Designing a minibinder against a nucleotidyl transferase domain from Arsenicibacter rosenii, mutation by mutation

The target is a polymerase nucleotidyl transferase domain-containing protein from Arsenicibacter rosenii, and the sequence used here may be just one domain of it. The binder is an 87-residue helical minibinder. Structures and binding effects alike are computed, not measured: each call rests on how a structure prediction model rates the interface, and whether any of these designs really binds is unknown.

Target sequence: MPYGAVVLPPETVSEVFVWNEQRQRLWDSYLCFKRKLRDLLLVDCRYWIDGSFSTKKDNPGDIDIVVLIPYEEFTKNIDQLKLLRRSVADVDCYFVETFPPEHPRYNIAKADELTWYYFFRTDRRKRLKGFIEINW

Starting binder sequence: NKKEEELSKEELKIIKEAEKRIKKKLKKMKKMDLESAEAKAFEIFKDLRDYQLASENFKNPELKEKFAKLLIKKYKEIEKILEEKLQ

Here is the predicted structure of the unmutated complex.
């Protein structure tokens, strides 16, 4: 897998990473979560997918995601987002609030985003790796 | 007031100590081969994450911003070092 975020269409992710029933169940759980989130928010979001789902492991236990949400939608929906995090089994989700460069909180939020980016970019062997990005 | 000034001095000291520590590790990282540099980068990423969490407790908004800018800069420096070693 290439280094950094690899932007893939959802169809390609399904084609490459869903090769058995367990992975299909996780992918279906992710699609359920994505649908619930889209019903809540007015904008498309960037999704980062990491963890054992993005590896060759046959039976990952869950799917690990980070969703990058523009600050306006994040603030407007914060209570519902907290409920949504717990609403789909097998989806381990974190939200990262994003700001445009001119916003006073841009640098603080960008530092948080980079923390997640490099956490996903590093494996347990302390090597750099890629992770999946989907833009819906 | 004097209490706010004392807290700001302590927060600034934290930033300066973080910068010194990260700079020292980056200097070592630059001298390493690729495999060792990747392991060192991972160590520095953990430090940066700890500093980001610590910055959330800062009371002075200007220093919180200053710390965030420092962290962003250090992530960029790490990336540049690794990119040069991969080429």
């Amino acid at each position: 897998m290439p280094y950094g975020a690899v932007v893939l269409p959802p169809e390609t992710v399904s084609e490459v990473f869903v090769w058995n029933e367990q992975r299909q169940r996780l992918w279906d759980s992710y699609l359920c979560f994505k649908r619930k989130l889209r019903d809540l928010l007015l904008v498309d979001c960037r999704y980062w997918i990491d963890g054992s789902f993005s590896t060759k492991k046959d039976n990952p236990g869950d799917i690990d995601i980070v969703v990058l949400i523009p600050y306006e939608e994040f603030t407007k929906n914060i209570d519902q987002l907290k409920l949504l995090r717990r609403s789909v089994a097998d989806v381990d989700c974190y939200f990262v609030e994003t700001f445009p460069p001119e916003h006073p909180r841009y640098n603080i939020a960008k530092a948080d985003e980079l923390t997640w980016y490099y956490f996903f970019r590093t494996d347990r062997r302390k090597r750099l790796k890629g992770f999946i990005e989907i833009n819906w | 007031n004097k209490k706010e000034e004392e807290l700001s001095k302590e927060e600034l000291k934290i930033i300066k100590e973080a910068e010194k520590r990260i700079k020292k590790k980056l200097k070592k990282m630059k001298k390493m081969d690729l495999e060792s540099a990747e392991a060192k980068a991972f160590e520095i990423f953990k430090d940066l994450r700890d500093y980001q969490l610590a910055s959330e407790n800062f009371k002075n908004p200007e220093l919180k911003e200053k710390f965030a800018k420092l962290l962003i800069k250090k992530y960029k420096e790490i990336e540049k070092i690794l990119e040069e070693k991969l080429q």

The site is mostly helical. Target residues N107, I108, K110, A111, D112, L114, T115, Y118, F119 and R121 lie in helices, while Y3, P104, T122, K126, R127 and L128 lie in loops. So there is a greasy strip (I108, A111, L114, Y118) with polar and charged groups around it. The binder covers it with its second and third helices. In the starting model, I72 and Y75 on helix 3 cover much of the greasy strip, E79 pairs with R121, and F42, F45 and R49 on helix 2 reach toward T122, Y118 and T115.

Each variant below is compared with the parent sequence, meaning the best design so far.

1. Introduce A68I and what you get is a predicted decline in binding. A68 is on helix 3 of the binder, where its small side chain sits against target residues N107 and I108. With isoleucine there, the model no longer settles on a placement it trusts. The likely reason is size: the new side chain is much bulkier than alanine at a close contact. The parent sequence stays as it was.

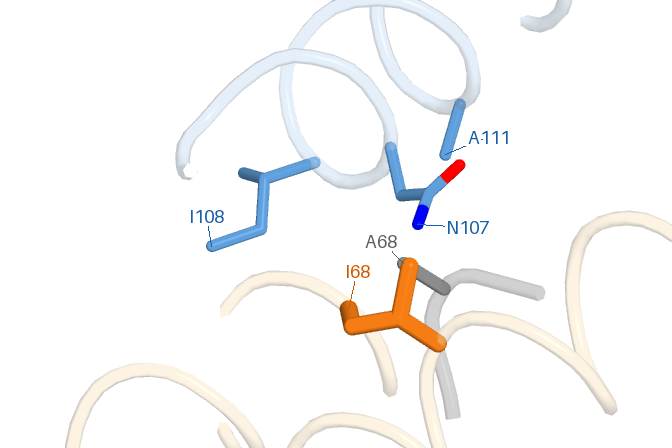
Close-up of A68I near target residues N107, I108 and A111, with the old side chain in gray, the new one in orange and the target in blue. Each close-up shows one of several predicted models, with close polar atoms joined by dashes; some don't hold up in repeat predictions, and the text doesn't count them.

2. Predicted affinity for the E79L variant goes down, and by a lot. In the parent sequence, E79 on helix 3 hydrogen-bonds to the target's Y118 and forms a salt bridge with its R121. Leucine can do neither, and the predicted complex loses its definition. Losing the negative charge opposite R121 probably matters most. The mutation is dropped.

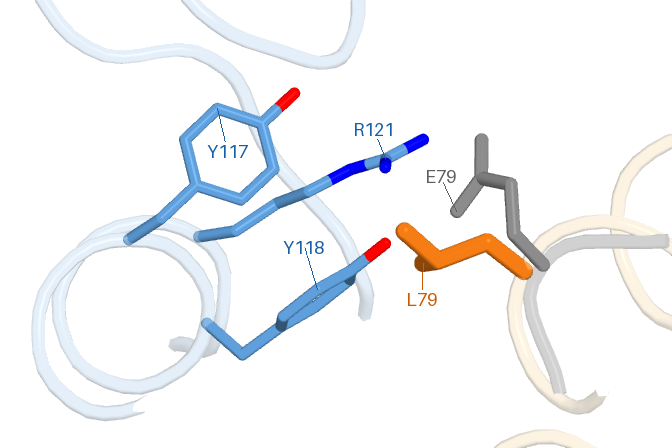
Close-up of E79L, laid onto the earlier design's pose, with target residues Y117, Y118 and R121.

3. Tried E79P; binding to the target drops sharply, per model. This is the same binder position, so the same hydrogen bond to Y118 and salt bridge with R121 are at stake, and again no reliable docked arrangement comes out. Proline removes the charge, as leucine does, but it also tends to disrupt helices, so this variant can't say how much each effect contributes. E79 stays.

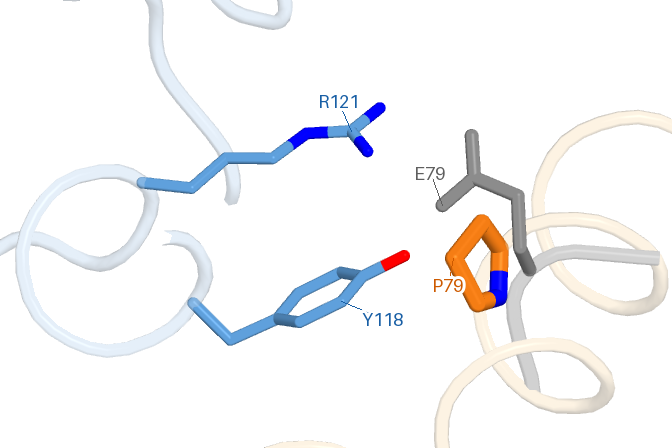
Close-up of E79P, laid onto the earlier design's pose, with target residues Y118 and R121.

4. Variant E65N behaves as an improved binder in the prediction. E65 on helix 3 both hydrogen-bonds to and packs against the target's N107. Asparagine keeps the hydrogen bond but gives up the packing. A plausible reading is that a shorter, uncharged polar side chain suits a neutral polar partner better than a full negative charge does. N65 goes into the parent sequence from here on.

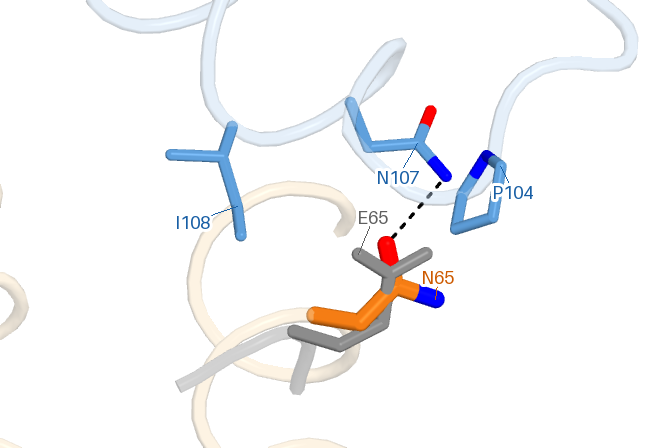
Close-up of E65N near target residues P104, N107 and I108.

5. Entry type: variant. Change: I72S. Verdict: strongly destabilizing for predicted binding. I72, in the middle of helix 3, packs against four target residues: N107, K110, A111 and L114. With serine in its place, the model can't dock the binder with any confidence. Serine is small and polar, so it probably can't replace the greasy contact with A111 and L114. The parent sequence keeps I72.

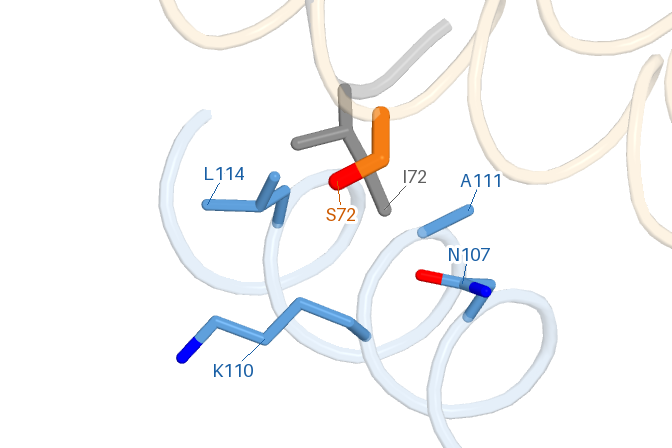
Close-up of I72S near target residues N107, K110, A111 and L114.

6. E38R is worth a look, because it is predicted to impair binding to the target. E38 sits on helix 2 and hydrogen-bonds to Y3, in a loop of the target. The arginine that replaces it makes only glancing contact with Y3 and L128. Arginine is longer and carries the opposite charge, and the loss of the Y3 hydrogen bond is the likeliest cost. E38 is retained.

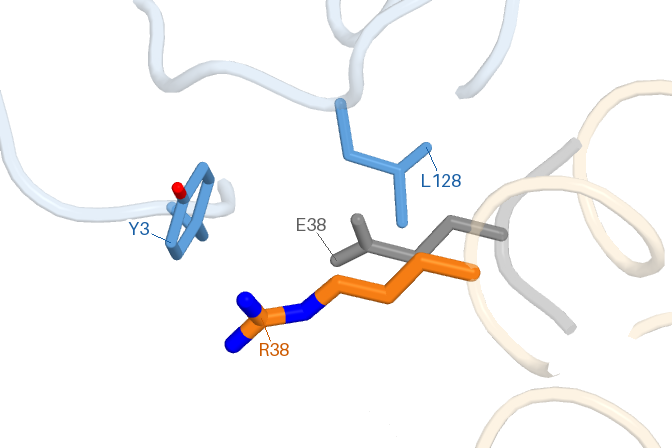
Close-up of E38R near target residues Y3 and L128.

7. Introduce Y75R and what you get is a steep predicted decline in binding. Y75 on helix 3 packs its aromatic ring against the target's L114 and Y118. Once arginine takes its place, the modelled interface is no longer dependable. Swapping an aromatic side chain for a charged one beside a leucine and a tyrosine probably costs greasy contact. The variant isn't carried forward.

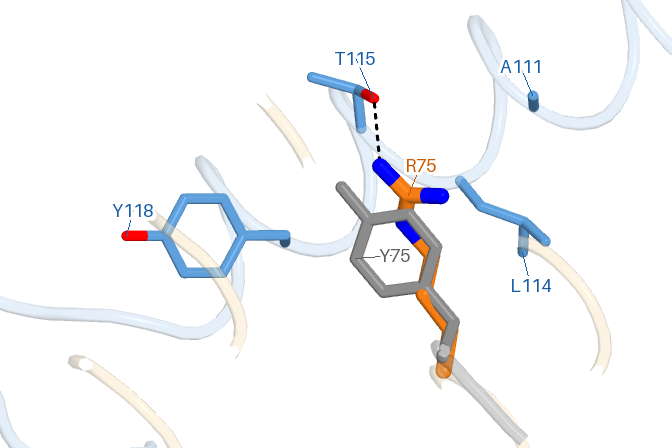
Close-up of Y75R near target residues A111, L114, T115 and Y118.

8. Predicted affinity for the K76Q variant stays about the same. K76 is on helix 3, next door to Y75, but has no steady contact with the target, and neither does the glutamine. The mutation removes a positive charge, yet with nothing on the target close by, there is little for it to change. The parent sequence keeps its lysine.

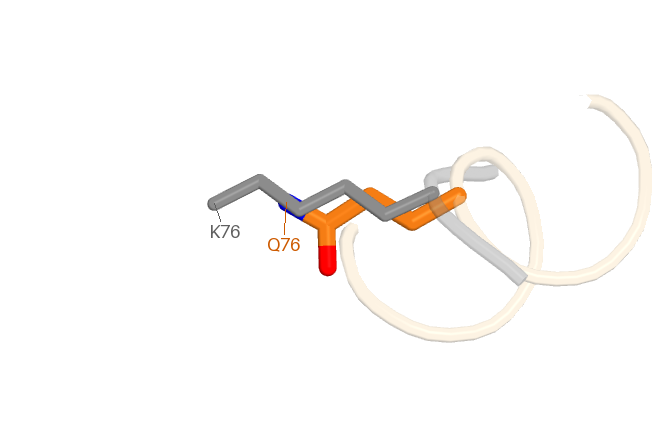
Close-up of K76Q, with no target residue close enough to be drawn.

9. Tried E38G; binding to the target drops, per model. This is the helix 2 position that hydrogen-bonds to the target's Y3. Glycine has no side chain to make that bond, and all that remains is a faint touch on L128. Together with E38R, this suggests that the glutamate's bond to Y3 is worth having, since both replacements lose it. E38 stays put.

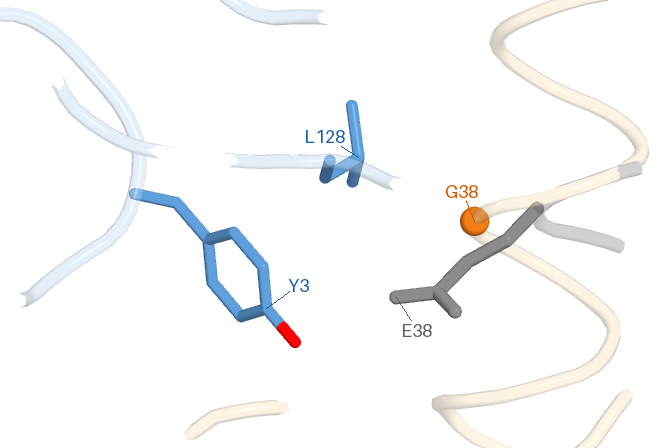
Close-up of E38G near target residues Y3 and L128.

10. Variant F42V behaves as a much improved binder in the prediction. F42 on helix 2 packs against T122 and K126 of the target. Valine, though smaller, keeps both contacts and adds L128, and the binder's E38 now packs against L128 too. The inference is that a compact greasy side chain fits this loop region better than a large aromatic ring. V42 joins N65 in the parent sequence.

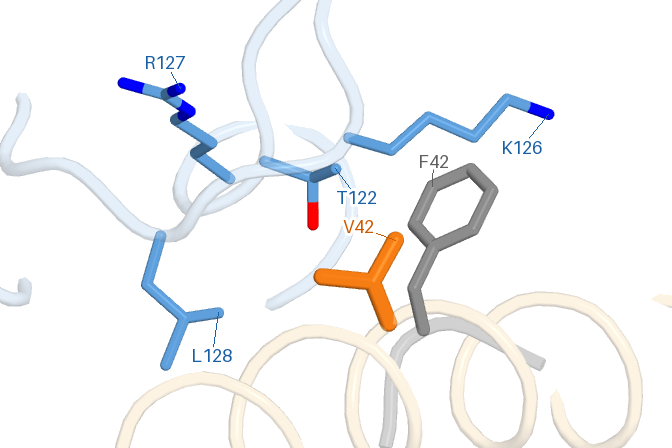
Close-up of F42V near target residues T122, K126, R127 and L128.

11. Entry type: variant. Change: P61E. Verdict: roughly neutral for predicted binding. P61, on helix 3, has no steady contact with the target. Glutamate gains one, a modelled salt bridge with the target's R105. Opposite charges should attract, but the prediction shows no clear benefit, and the contacts don't explain why. The parent sequence is unchanged.

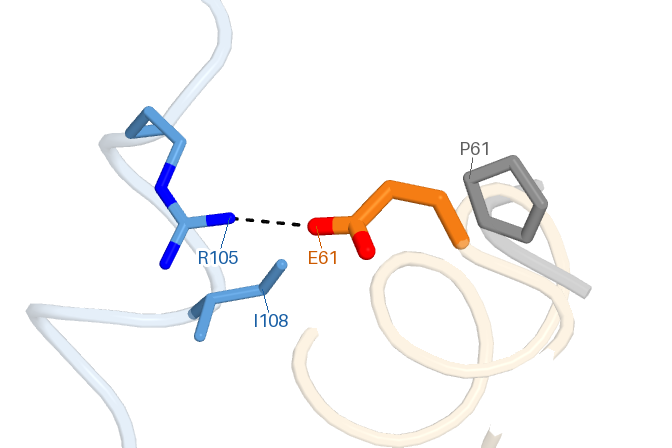
Close-up of P61E near target residues R105 and I108.

12. S36K is worth a look, because it doesn't noticeably move predicted binding to the target. S36 is on helix 2, two residues before E38, and makes no lasting contact with the target. The lysine makes none either, so its added positive charge seems to have no partner here. S36 remains.

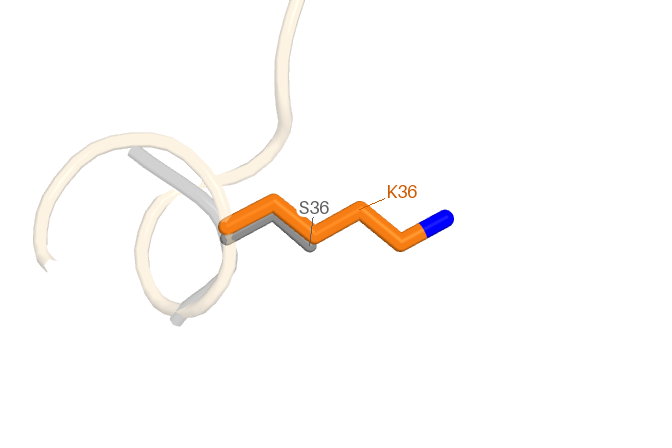
Close-up of S36K, with no target residue close enough to be drawn.

13. Introduce I72S and what you get, again, is a large predicted decline in binding. The mutation is the same as before, but the parent sequence now also carries V42. I72 still packs against N107, K110, A111 and L114 on the target, and serine still leaves the model without a trustworthy pose. The improvement on helix 2 evidently doesn't make up for losing the greasy side chain on helix 3. I72 stays.

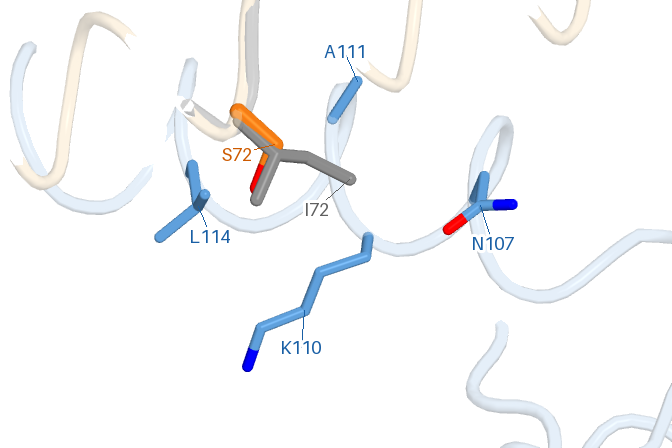
Close-up of I72S, laid onto the earlier design's pose, with target residues N107, K110, A111 and L114.

14. Predicted affinity for the K69S variant stays about the same. K69 on helix 3 packs against the target's N107, and the shorter serine only grazes it. Most of the contact goes, yet the prediction hardly responds, so this lysine probably contributes little. The parent sequence keeps K69.

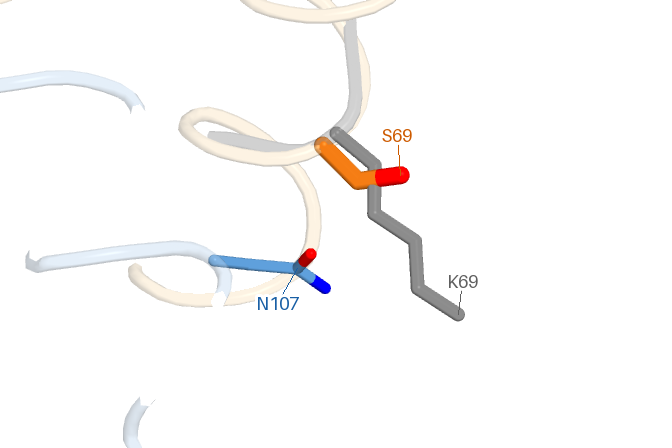
Close-up of K69S near target residue N107.

15. Tried A68I once more, now alongside N65 and V42; binding to the target drops heavily, per model. The alanine again sits against N107 and I108, and isoleucine again costs the prediction its confidence. The fall is larger than in the earlier parent sequence, though the contacts don't say why. Excess bulk remains the simplest explanation. A68 is kept.

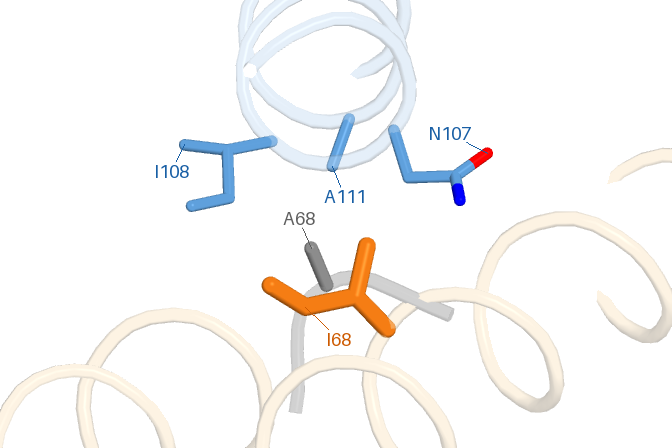
Close-up of A68I near target residues N107, I108 and A111.

16. Variant Y75R behaves as a badly compromised binder in the prediction, just as it does without V42. The tyrosine packs on L114 and Y118 of the target, and with arginine there the model finds no convincing arrangement. A charged side chain still looks like a poor stand-in for an aromatic one here. Y75 stays.

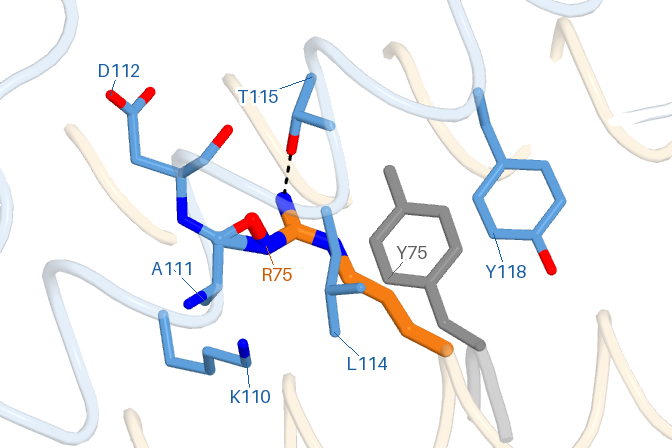
Close-up of Y75R near target residues K110, A111, D112, L114, T115 and Y118.

17. Entry type: variant. Change: R49N. Verdict: destabilizing for predicted binding. R49 on helix 2 packs against the target's T115 and F119. Asparagine keeps T115 but loses F119, and elsewhere the binder's L71 loses its packing on A111. Asparagine is shorter, so reduced reach is the likely cause. The parent sequence is left alone.

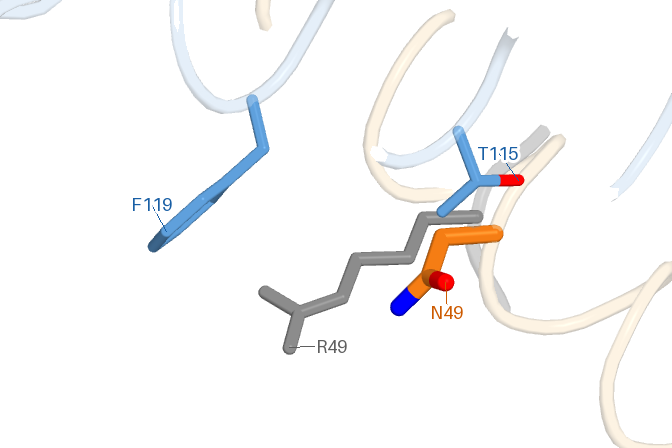
Close-up of R49N near target residues T115 and F119.

The overall best is therefore the starting binder with two mutations, E65N and F42V. It is predicted to bind far better than the start, with a confidently modelled interface.

Final binder sequence: NKKEEELSKEELKIIKEAEKRIKKKLKKMKKMDLESAEAKAVEIFKDLRDYQLASENFKNPELKNKFAKLLIKKYKEIEKILEEKLQ

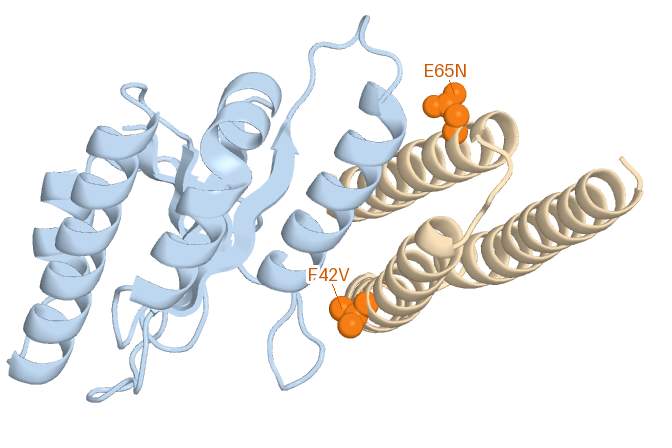
The whole final complex, with the target in pale blue, the binder in pale orange and the side chains that differ from the start as orange spheres.

So what does this target want from a binder? The predictions favor a greasy, well-fitted core on helix 3. Keep isoleucine at 72 against A111 and L114, and an aromatic side chain at 75 against L114 and Y118; serine at 72 and arginine at 75 both fare very badly. Keep position 68 small, since isoleucine fails there in two parent sequences.

Around that core, match the polar groups. Position 79 favors glutamate, which can pair with R121 and hydrogen-bond to Y118. Position 65 favors asparagine over glutamate beside N107. On helix 2, position 38 favors glutamate, which bonds to Y3, and position 49 favors arginine over asparagine, with its reach to F119. Position 42 favors compact valine over phenylalanine beside T122, K126 and L128.

Avoid spending effort where the target is out of reach: changes at 36 and 76 do almost nothing. Even a new salt bridge from position 61 brings no clear gain, and trimming K69 costs little. F45, Q52, E56, K64 and L71 also sit at the interface, but none is mutated here, so their preferences remain open.